Scientist: What surface does this nanobody cover on its target, the MPN domain of the UPF0758 protein SZO_09140 from Streptococcus equi subsp. zooepidemicus?

The target sequence is PVLSSAQVAEKMMIELGDKQQEHLVAIYLDSQNKIIEEKTIFIGTVRKSIAEPREILYYACKNMATSLIVVHNHPSGLTKPSANDYHFTEKIKRSCDYLGLICLDHIIVSKHGYYSFREKSDL

The starting binder is QVQLVESGGGLVQAGGSLRLSCAASGFTSIPRLMGWYRQAPGKQRELVAAISKDGDTLYADFVEGRFTISRGNAKNTVYLQMNSLSVEDTAVYYCATKKRRSPGRVIAYWGQGTQVTVSS

Structure prediction before any mutation:
């Protein structure tokens, strides 16, 4: 089971940290915080402000998830959230609340570090 | 105590129709999302359809317009109208929902399931 944002961040730094393009991944969890599925939502330069929360939430329903974590990498190596990252986070939180889900965190990873919205009280 | 009770399953010939019902009890408010899932022998459980508190619907691709999810008058009952059934629709059908138990915690609830068998 998932116990902390750091645990997820370290795993995802390994999986995404060396990627040359941005990857947005949704991690779906059950009520015991066990990962049900990791789903790559998109790859590339698609602006986060136009990323479709609907697709993220579709897979939450498909898995009957009770919570989710969204993760993406910055190929630049910088983990500071952009304005679009903040807008996306707020949009996902509202959409999850509408559907009775919990957005547990949004984590930005790079090869050498991570930023967790939950840890920084930005969630 | 939260309880989901499915009904309406049975044996039907291919091309036929069935209407499944799910009654939810033990909720203090209308569930924000209720859904139908199915599991055929040897396969993983998969989403069939879901409906929100406000009536927004979502269907799996394999439904292809054949099934309709709806809420009853009391909104704690959900139906699945299944038309043009084929043998591939044979499965145990489950109703499911979620309930927020505390800040930051949501619990999933499943019914016991109702068998749908489609004969050729």
């Amino acid at each position: 089971p998932v116990l902390s944002s750091a645990q997820v961040a370290e795993k995802m730094m390994i999986e995404l940290g060396d990627k040359q393009q941005e990857h947005l991944v949704a991690i779906y969890l059950d009520s015991q915080n066990k990962i049900i599925e990791e789903k790559t939502i998109f790859i590339g330069t698609v602006r986060k402000s136009i990323a479709e929360p609907r697709e993220i939430l579709y897979y939450a329903c498909k898995n009957m998830a009770t919570s989710l974590i969204v993760v993406h990498n910055h190929p630049s190596g910088l983990t500071k959230p952009s304005a679009n990252d903040y807008h996306f986070t707020e949009k996902i939180k509202r959409s999850c609340d509408y559907l009775g889900l919990i957005c547990l965190d949004h984590i930005i990873v790079s090869k050498h570090g991570y930023y967790s919205f939950r840890e920084k009280s930005d969630l | 105590q939260v309880q989901l009770v499915e009904s309406g399953g049975g044996l039907v010939q291919a091309g036929g129709s069935l209407r499944l019902s799910c009654a939810a009890s033990g909720f203090t408010s209308i569930p924000r999302l209720m859904g139908w899932y199915r599991q055929a022998p040897g396969k993983q459980r998969e989403l069939v359809a879901a409906i929100s508190k406000d009536g927004d619907t979502l269907y799996a691709d394999f439904v292809e317009g054949r099934f309709t999810i709806s809420r009853g008058n009391a909104k704690n009952t959900v139906y699945l109208q299944m038309n043009s059934l084929s043998v591939e629709d044979t499965a145990v059908y489950y109703c499911a929902t979620k309930k927020r138990r505390s800040p930051g915690r949501v619990i999933a609830y499943w019914g016991q399931g109702t068998q749908v068998t489609v004969s050729s």

Colleague: It covers a patch of helices and loops, where the target's hydrophobic Cys61, Met64, Tyr98, Leu99, Leu101 and Ile102 lie alongside Thr66 and acidic Asp97. All three CDRs and part of the framework take part. Numbering runs sequentially along each chain, without an antibody scheme. The structures and binding changes here are computed predictions, not measurements.

Scientist: What happens with the binder's arginine 105 to isoleucine, in CDR3?

Colleague: Predicted affinity is lower than for the starting design, which is our reference until a candidate beats it. Arg105 only grazes the target's Ile102, and the isoleucine candidate has no reliable modelled structure, so contacts don't explain the loss.

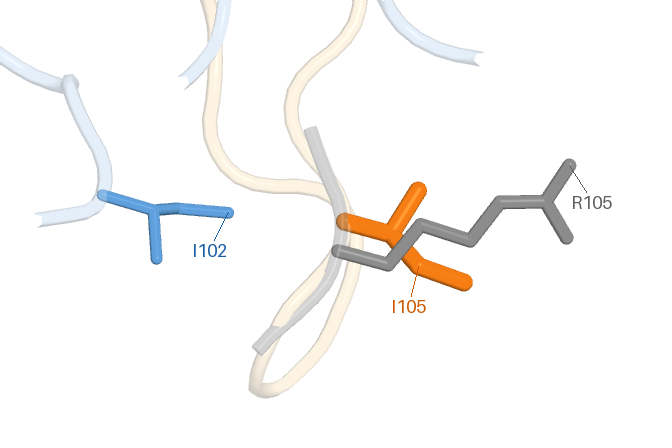
Arginine 105 to isoleucine near target Ile102, with the old side chain gray, the new one orange and the target blue. Only one of the repeated predictions is pictured each time, with dashes for its possible hydrogen bonds; only those that persist from model to model count as bonds in the text.

Scientist: And arginine 105 to tryptophan?

Colleague: That is also a predicted loss, so arginine stays. The new side chain cannot be placed with confidence. Both replacements are hydrophobic and uncharged, which may mean this position prefers a polar or positive residue.

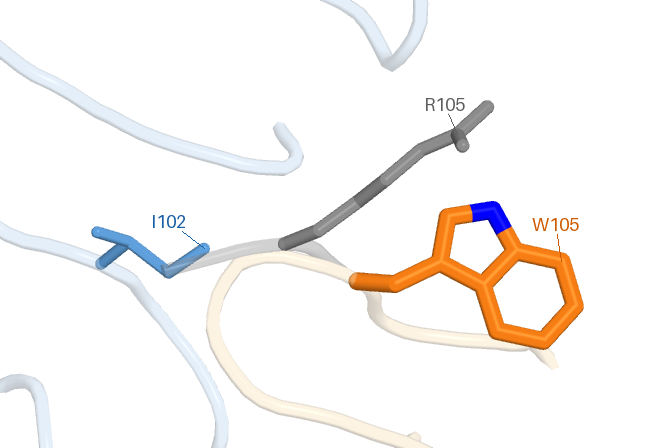
Arginine 105 to tryptophan, with target Ile102.

Scientist: What about valine 106 to alanine, next door?

Colleague: The modelled interface deteriorates, and the reference keeps valine. Val106 rests against the target's Thr66 and Ile102. Trimming it may cost useful packing in this design, though the candidate's binding geometry is too uncertain to tell.

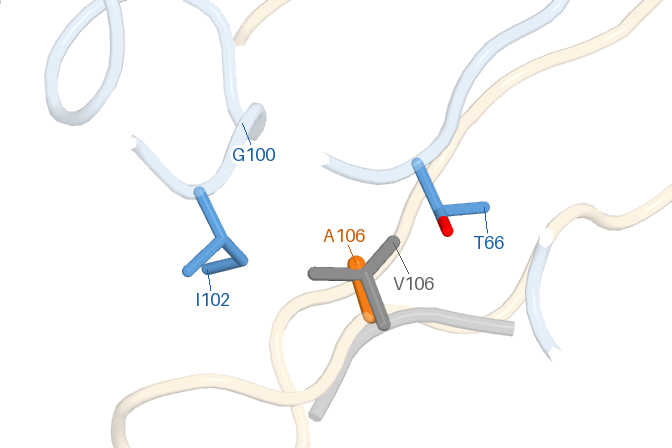
Valine 106 to alanine, with target Thr66, Gly100 and Ile102.

Scientist: How does arginine 32 to serine fare, in CDR1?

Colleague: It is computed to be unfavorable and is dropped. Arg32 forms a salt bridge with the target's Asp97 and hydrogen-bonds to its backbone. Short, neutral serine cannot supply that charge pairing, but without a trustworthy structure the cause remains open.

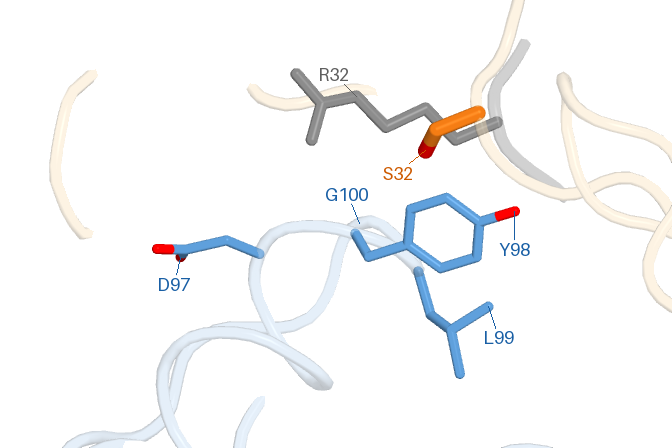
Arginine 32 to serine, with target Asp97, Tyr98, Leu99 and Gly100.

Scientist: What does glycine 104 to tyrosine do, in CDR3?

Colleague: It gives a predicted gain and becomes the reference. Glycine just brushes the target's Ile102, and tyrosine only skims Ile102 and Leu104. However, the binder's Arg100 now settles against Ile102. Tyrosine allows less backbone freedom than glycine, so the benefit may come from shaping the loop.

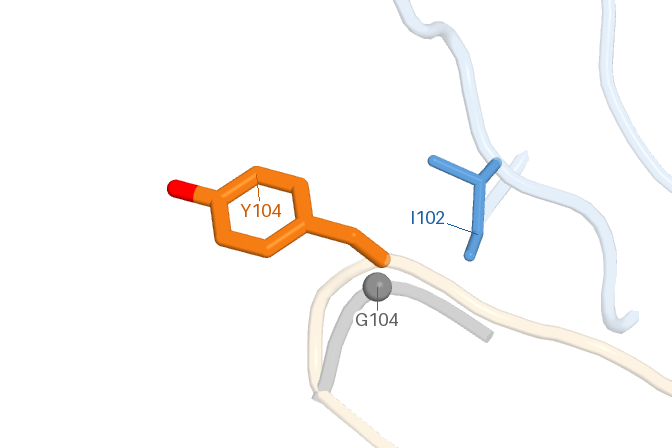
Glycine 104 to tyrosine, with target Ile102.

Scientist: And lysine 98 to arginine, in the same loop?

Colleague: The modelled interface improves, so Arg98 joins Tyr104 in the reference. Lysine lies against the target's Met64 and Thr66 and hydrogen-bonds to the backbone of Ala65 and Leu99. Arginine keeps that packing, adds Leu101, and bonds to the backbone of Ala60 and Ala65. Its broad, flat guanidinium group may fit this site better. The binder's Arg32 also gains contact with target Leu99.

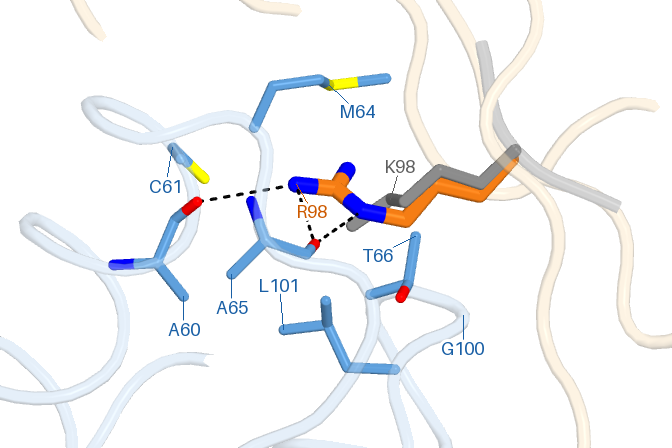
Lysine 98 to arginine, with target residues including Ala60, Met64, Ala65, Thr66 and Leu101.

Scientist: What about leucine 33 to isoleucine, in CDR1?

Colleague: Predicted affinity is lower, and leucine stays. Either side chain meets the target's Leu99. Elsewhere, binder Leu47 gains contact with target Cys61, but binder Arg100 loses its salt bridge to Asp97. Branching nearer the backbone may shift how the loops sit.

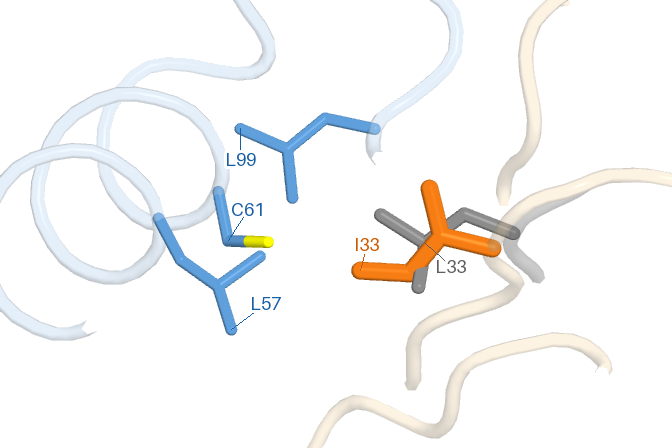
Leucine 33 to isoleucine, with target Leu57, Cys61 and Leu99.

Scientist: How does arginine 98 to isoleucine compare?

Colleague: Predicted affinity is essentially unchanged, so the reference keeps arginine. Isoleucine gives up the backbone hydrogen bonds and sits against the target's Gly100 and Leu101. The binder's Arg32, Arg100 and Ala108 lose contacts, while its Leu47 gains target Tyr58 and Cys61. Different packing may offset the missing bonds.

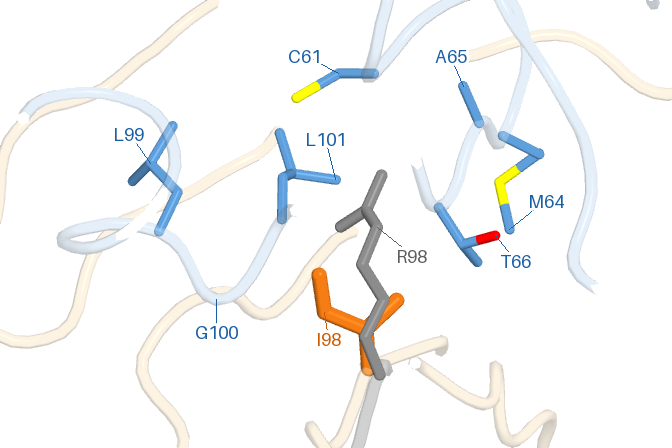
Arginine 98 to isoleucine, with target residues including Met64, Ala65, Thr66, Gly100 and Leu101.

Scientist: And arginine 32 to tyrosine?

Colleague: That brings a large predicted loss and is not kept. Tyrosine still lies against the target's Tyr98 and Leu99, but loses Gly100 and the hydrogen bond to the Asp97 backbone. In CDR2, Asp54 and Asp56 lose contacts with Tyr98, and binder Arg100 leaves Ile102. The rigid ring plausibly disturbs its neighbors.

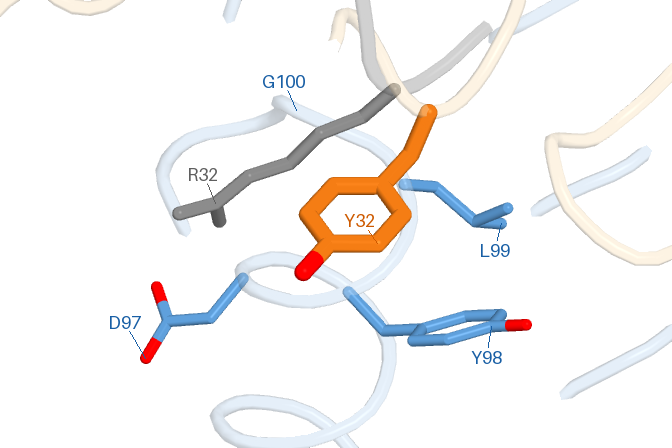
Arginine 32 to tyrosine, with target Asp97, Tyr98, Leu99 and Gly100.

Scientist: What does valine 106 to alanine do in the current reference?

Colleague: Here it is computed to be favorable, and this candidate becomes the reference. Alanine lets go of the target's Thr66 but keeps Ile102. Binder Arg100 trades a hydrogen bond to the Leu101 backbone for packing against Gly100, and binder Leu47 gains Cys61. The same edit is a predicted loss in the starting design, so Tyr104, Arg98 or both apparently change what fits here.

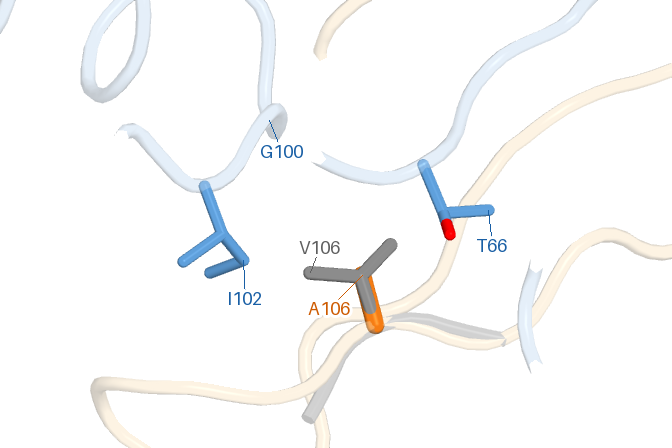
Valine 106 to alanine, with target Thr66, Gly100 and Ile102.

Scientist: What about alanine 106 to threonine?

Colleague: The modelled interface deteriorates sharply, so alanine remains. Threonine, shaped much like valine, reaches the target's Thr66 as well as Ile102, while binder Arg100 comes away from Gly100. Extra bulk may displace the loop, and a hydroxyl may be costly beside hydrophobic Ile102.

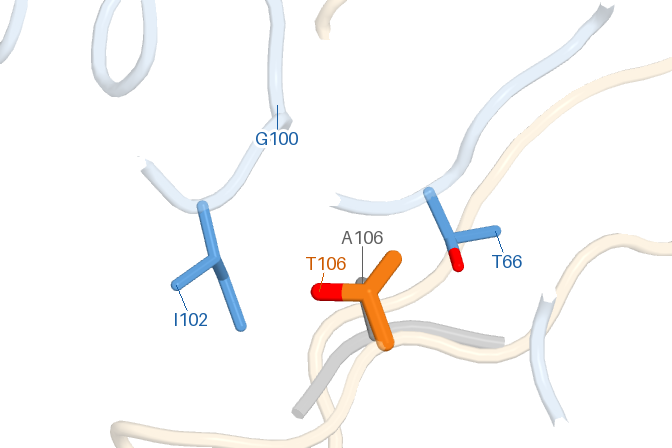
Alanine 106 to threonine, with target Thr66, Gly100 and Ile102.

Scientist: And arginine 32 to glycine?

Colleague: It is computed to be roughly neutral, and the reference keeps arginine. Glycine loses the bond to the target's Asp97 backbone and scarcely reaches Tyr98 and Leu99. The binder's Ser52 and Asp56 lose contacts with Tyr98, and its Arg100 nears the like-charged target Lys93. New packing, of binder Leu33 against Cys61 and binder Lys53 against Tyr98, may compensate. Arginine's contacts therefore seem dispensable in this setting.

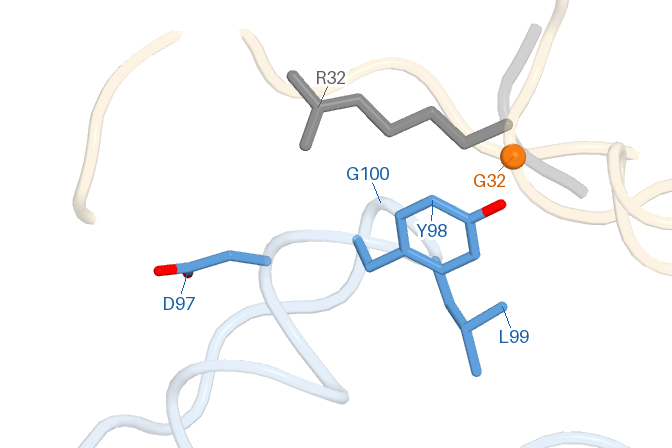
Arginine 32 to glycine, with target Asp97, Tyr98, Leu99 and Gly100.

Scientist: How does alanine 106 to leucine fare?

Colleague: Predicted affinity is much lower, and alanine stays. Leucine adds the target's Thr66 and Leu101 to the Ile102 contact. But binder Arg98 loses its bond to the Ala60 backbone, and Arg100 loses both the Asp97 salt bridge and its packing against Gly100. The larger residue seems to make its contacts at the arginines' expense.

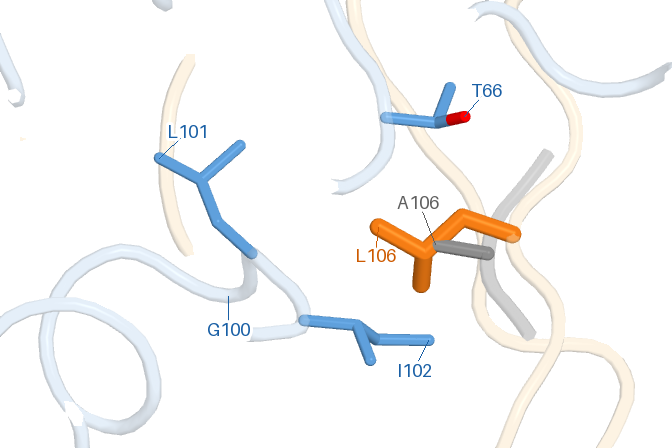
Alanine 106 to leucine, with target Thr66, Gly100, Leu101 and Ile102.

Scientist: What about alanine 108 to serine, further along CDR3?

Colleague: It is computed to be strongly unfavorable and is set aside. The Ala108 backbone hydrogen-bonds to the target's Ser31, whereas serine lacks that bond and only grazes Met64 and Thr66. Binder Leu47 gains target Tyr58, and the binder's Thr57 backbone bonds to target Arg54. Such distant changes suggest that the added hydroxyl alters how the nanobody sits.

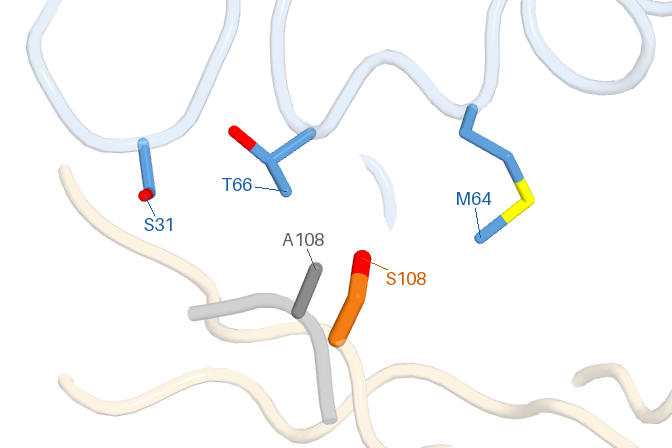
Alanine 108 to serine, with target Ser31, Met64 and Thr66.

Scientist: And arginine 98 to lysine, restoring the starting residue?

Colleague: The predicted loss is large, so arginine is retained. Lysine touches the target's Thr66 and Leu101, but loses Met64 and the backbone bonds to Ala60 and Ala65. Binder Arg100 also parts from Gly100, and Ala108 from Ser31. Positive charge alone appears insufficient.

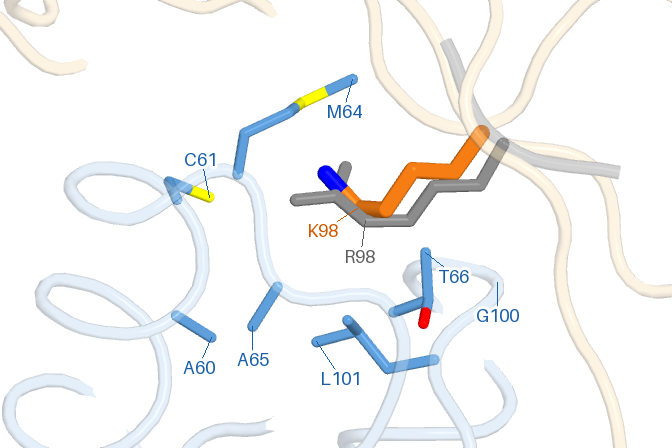
Arginine 98 to lysine, with target residues including Ala60, Met64, Ala65, Thr66 and Leu101.

Scientist: What does arginine 98 to glutamine do?

Colleague: The modelled interface deteriorates greatly, and the reference stands. Glutamine keeps the target's Thr66 and Leu101, and both touches Gly100 and bonds to its backbone, but gives up Ala60, Met64 and Ala65. Binder Ala96 loses Met64 and Arg100 loses Gly100, although binder Arg45 gains Met64 and Tyr104 gains Leu104. The shorter side chain probably cannot span the site as arginine does.

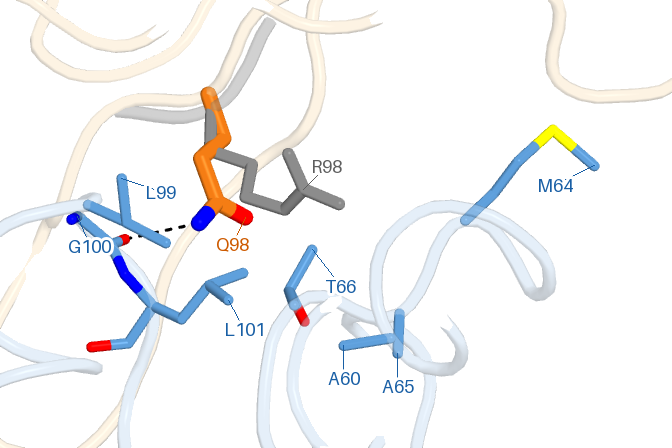
Arginine 98 to glutamine, with target residues including Ala60, Met64, Ala65, Gly100 and Leu101.

Scientist: Which candidate ranks best overall?

Colleague: The one combining glycine 104 to tyrosine, lysine 98 to arginine and valine 106 to alanine. Its predicted affinity is much higher than the starting design's, with moderate confidence in the modelled interface.

Its sequence is QVQLVESGGGLVQAGGSLRLSCAASGFTSIPRLMGWYRQAPGKQRELVAAISKDGDTLYADFVEGRFTISRGNAKNTVYLQMNSLSVEDTAVYYCATRKRRSPYRAIAYWGQGTQVTVSS

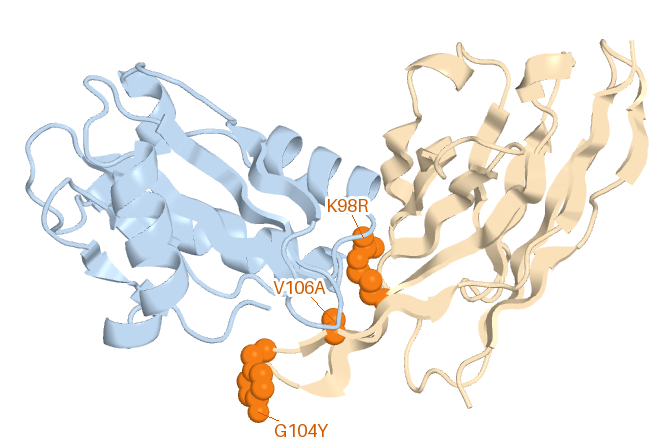
The whole final complex, with the target pale blue, the binder pale orange and the side chains that differ from the start as orange spheres.

Scientist: So what does this target want from a binder?

Colleague: The predictions favor hydrophobic cover combined with hydrogen bonds to the target's backbone. The binder's Leu33, Tyr37, Leu47, Leu58, Ala96 and Trp110 cover the patch around target Cys61, Met64 and Leu99, while its polar Ser52, Asp54 and Asp56 bond to target Tyr98. Of these, only position 33 is varied, and leucine ranks above isoleucine.

In CDR3, they favor arginine at 98, reaching the target's Ala60 and Ala65 backbone, although isoleucine is comparable in the one setting tried. Arg100 pairs with target Asp97 and lies against Gly100 and Ile102, and many predicted losses coincide with its disturbance. Tyrosine is preferred at 104, arginine at 105 and alanine at 108. Small alanine is favored at 106 once Tyr104 and Arg98 are present.

The predictions argue against lysine or glutamine at 98, isoleucine or tryptophan at 105, threonine or leucine at 106, and serine at 108. At 32, arginine and glycine fare alike, while serine and especially tyrosine are disfavored.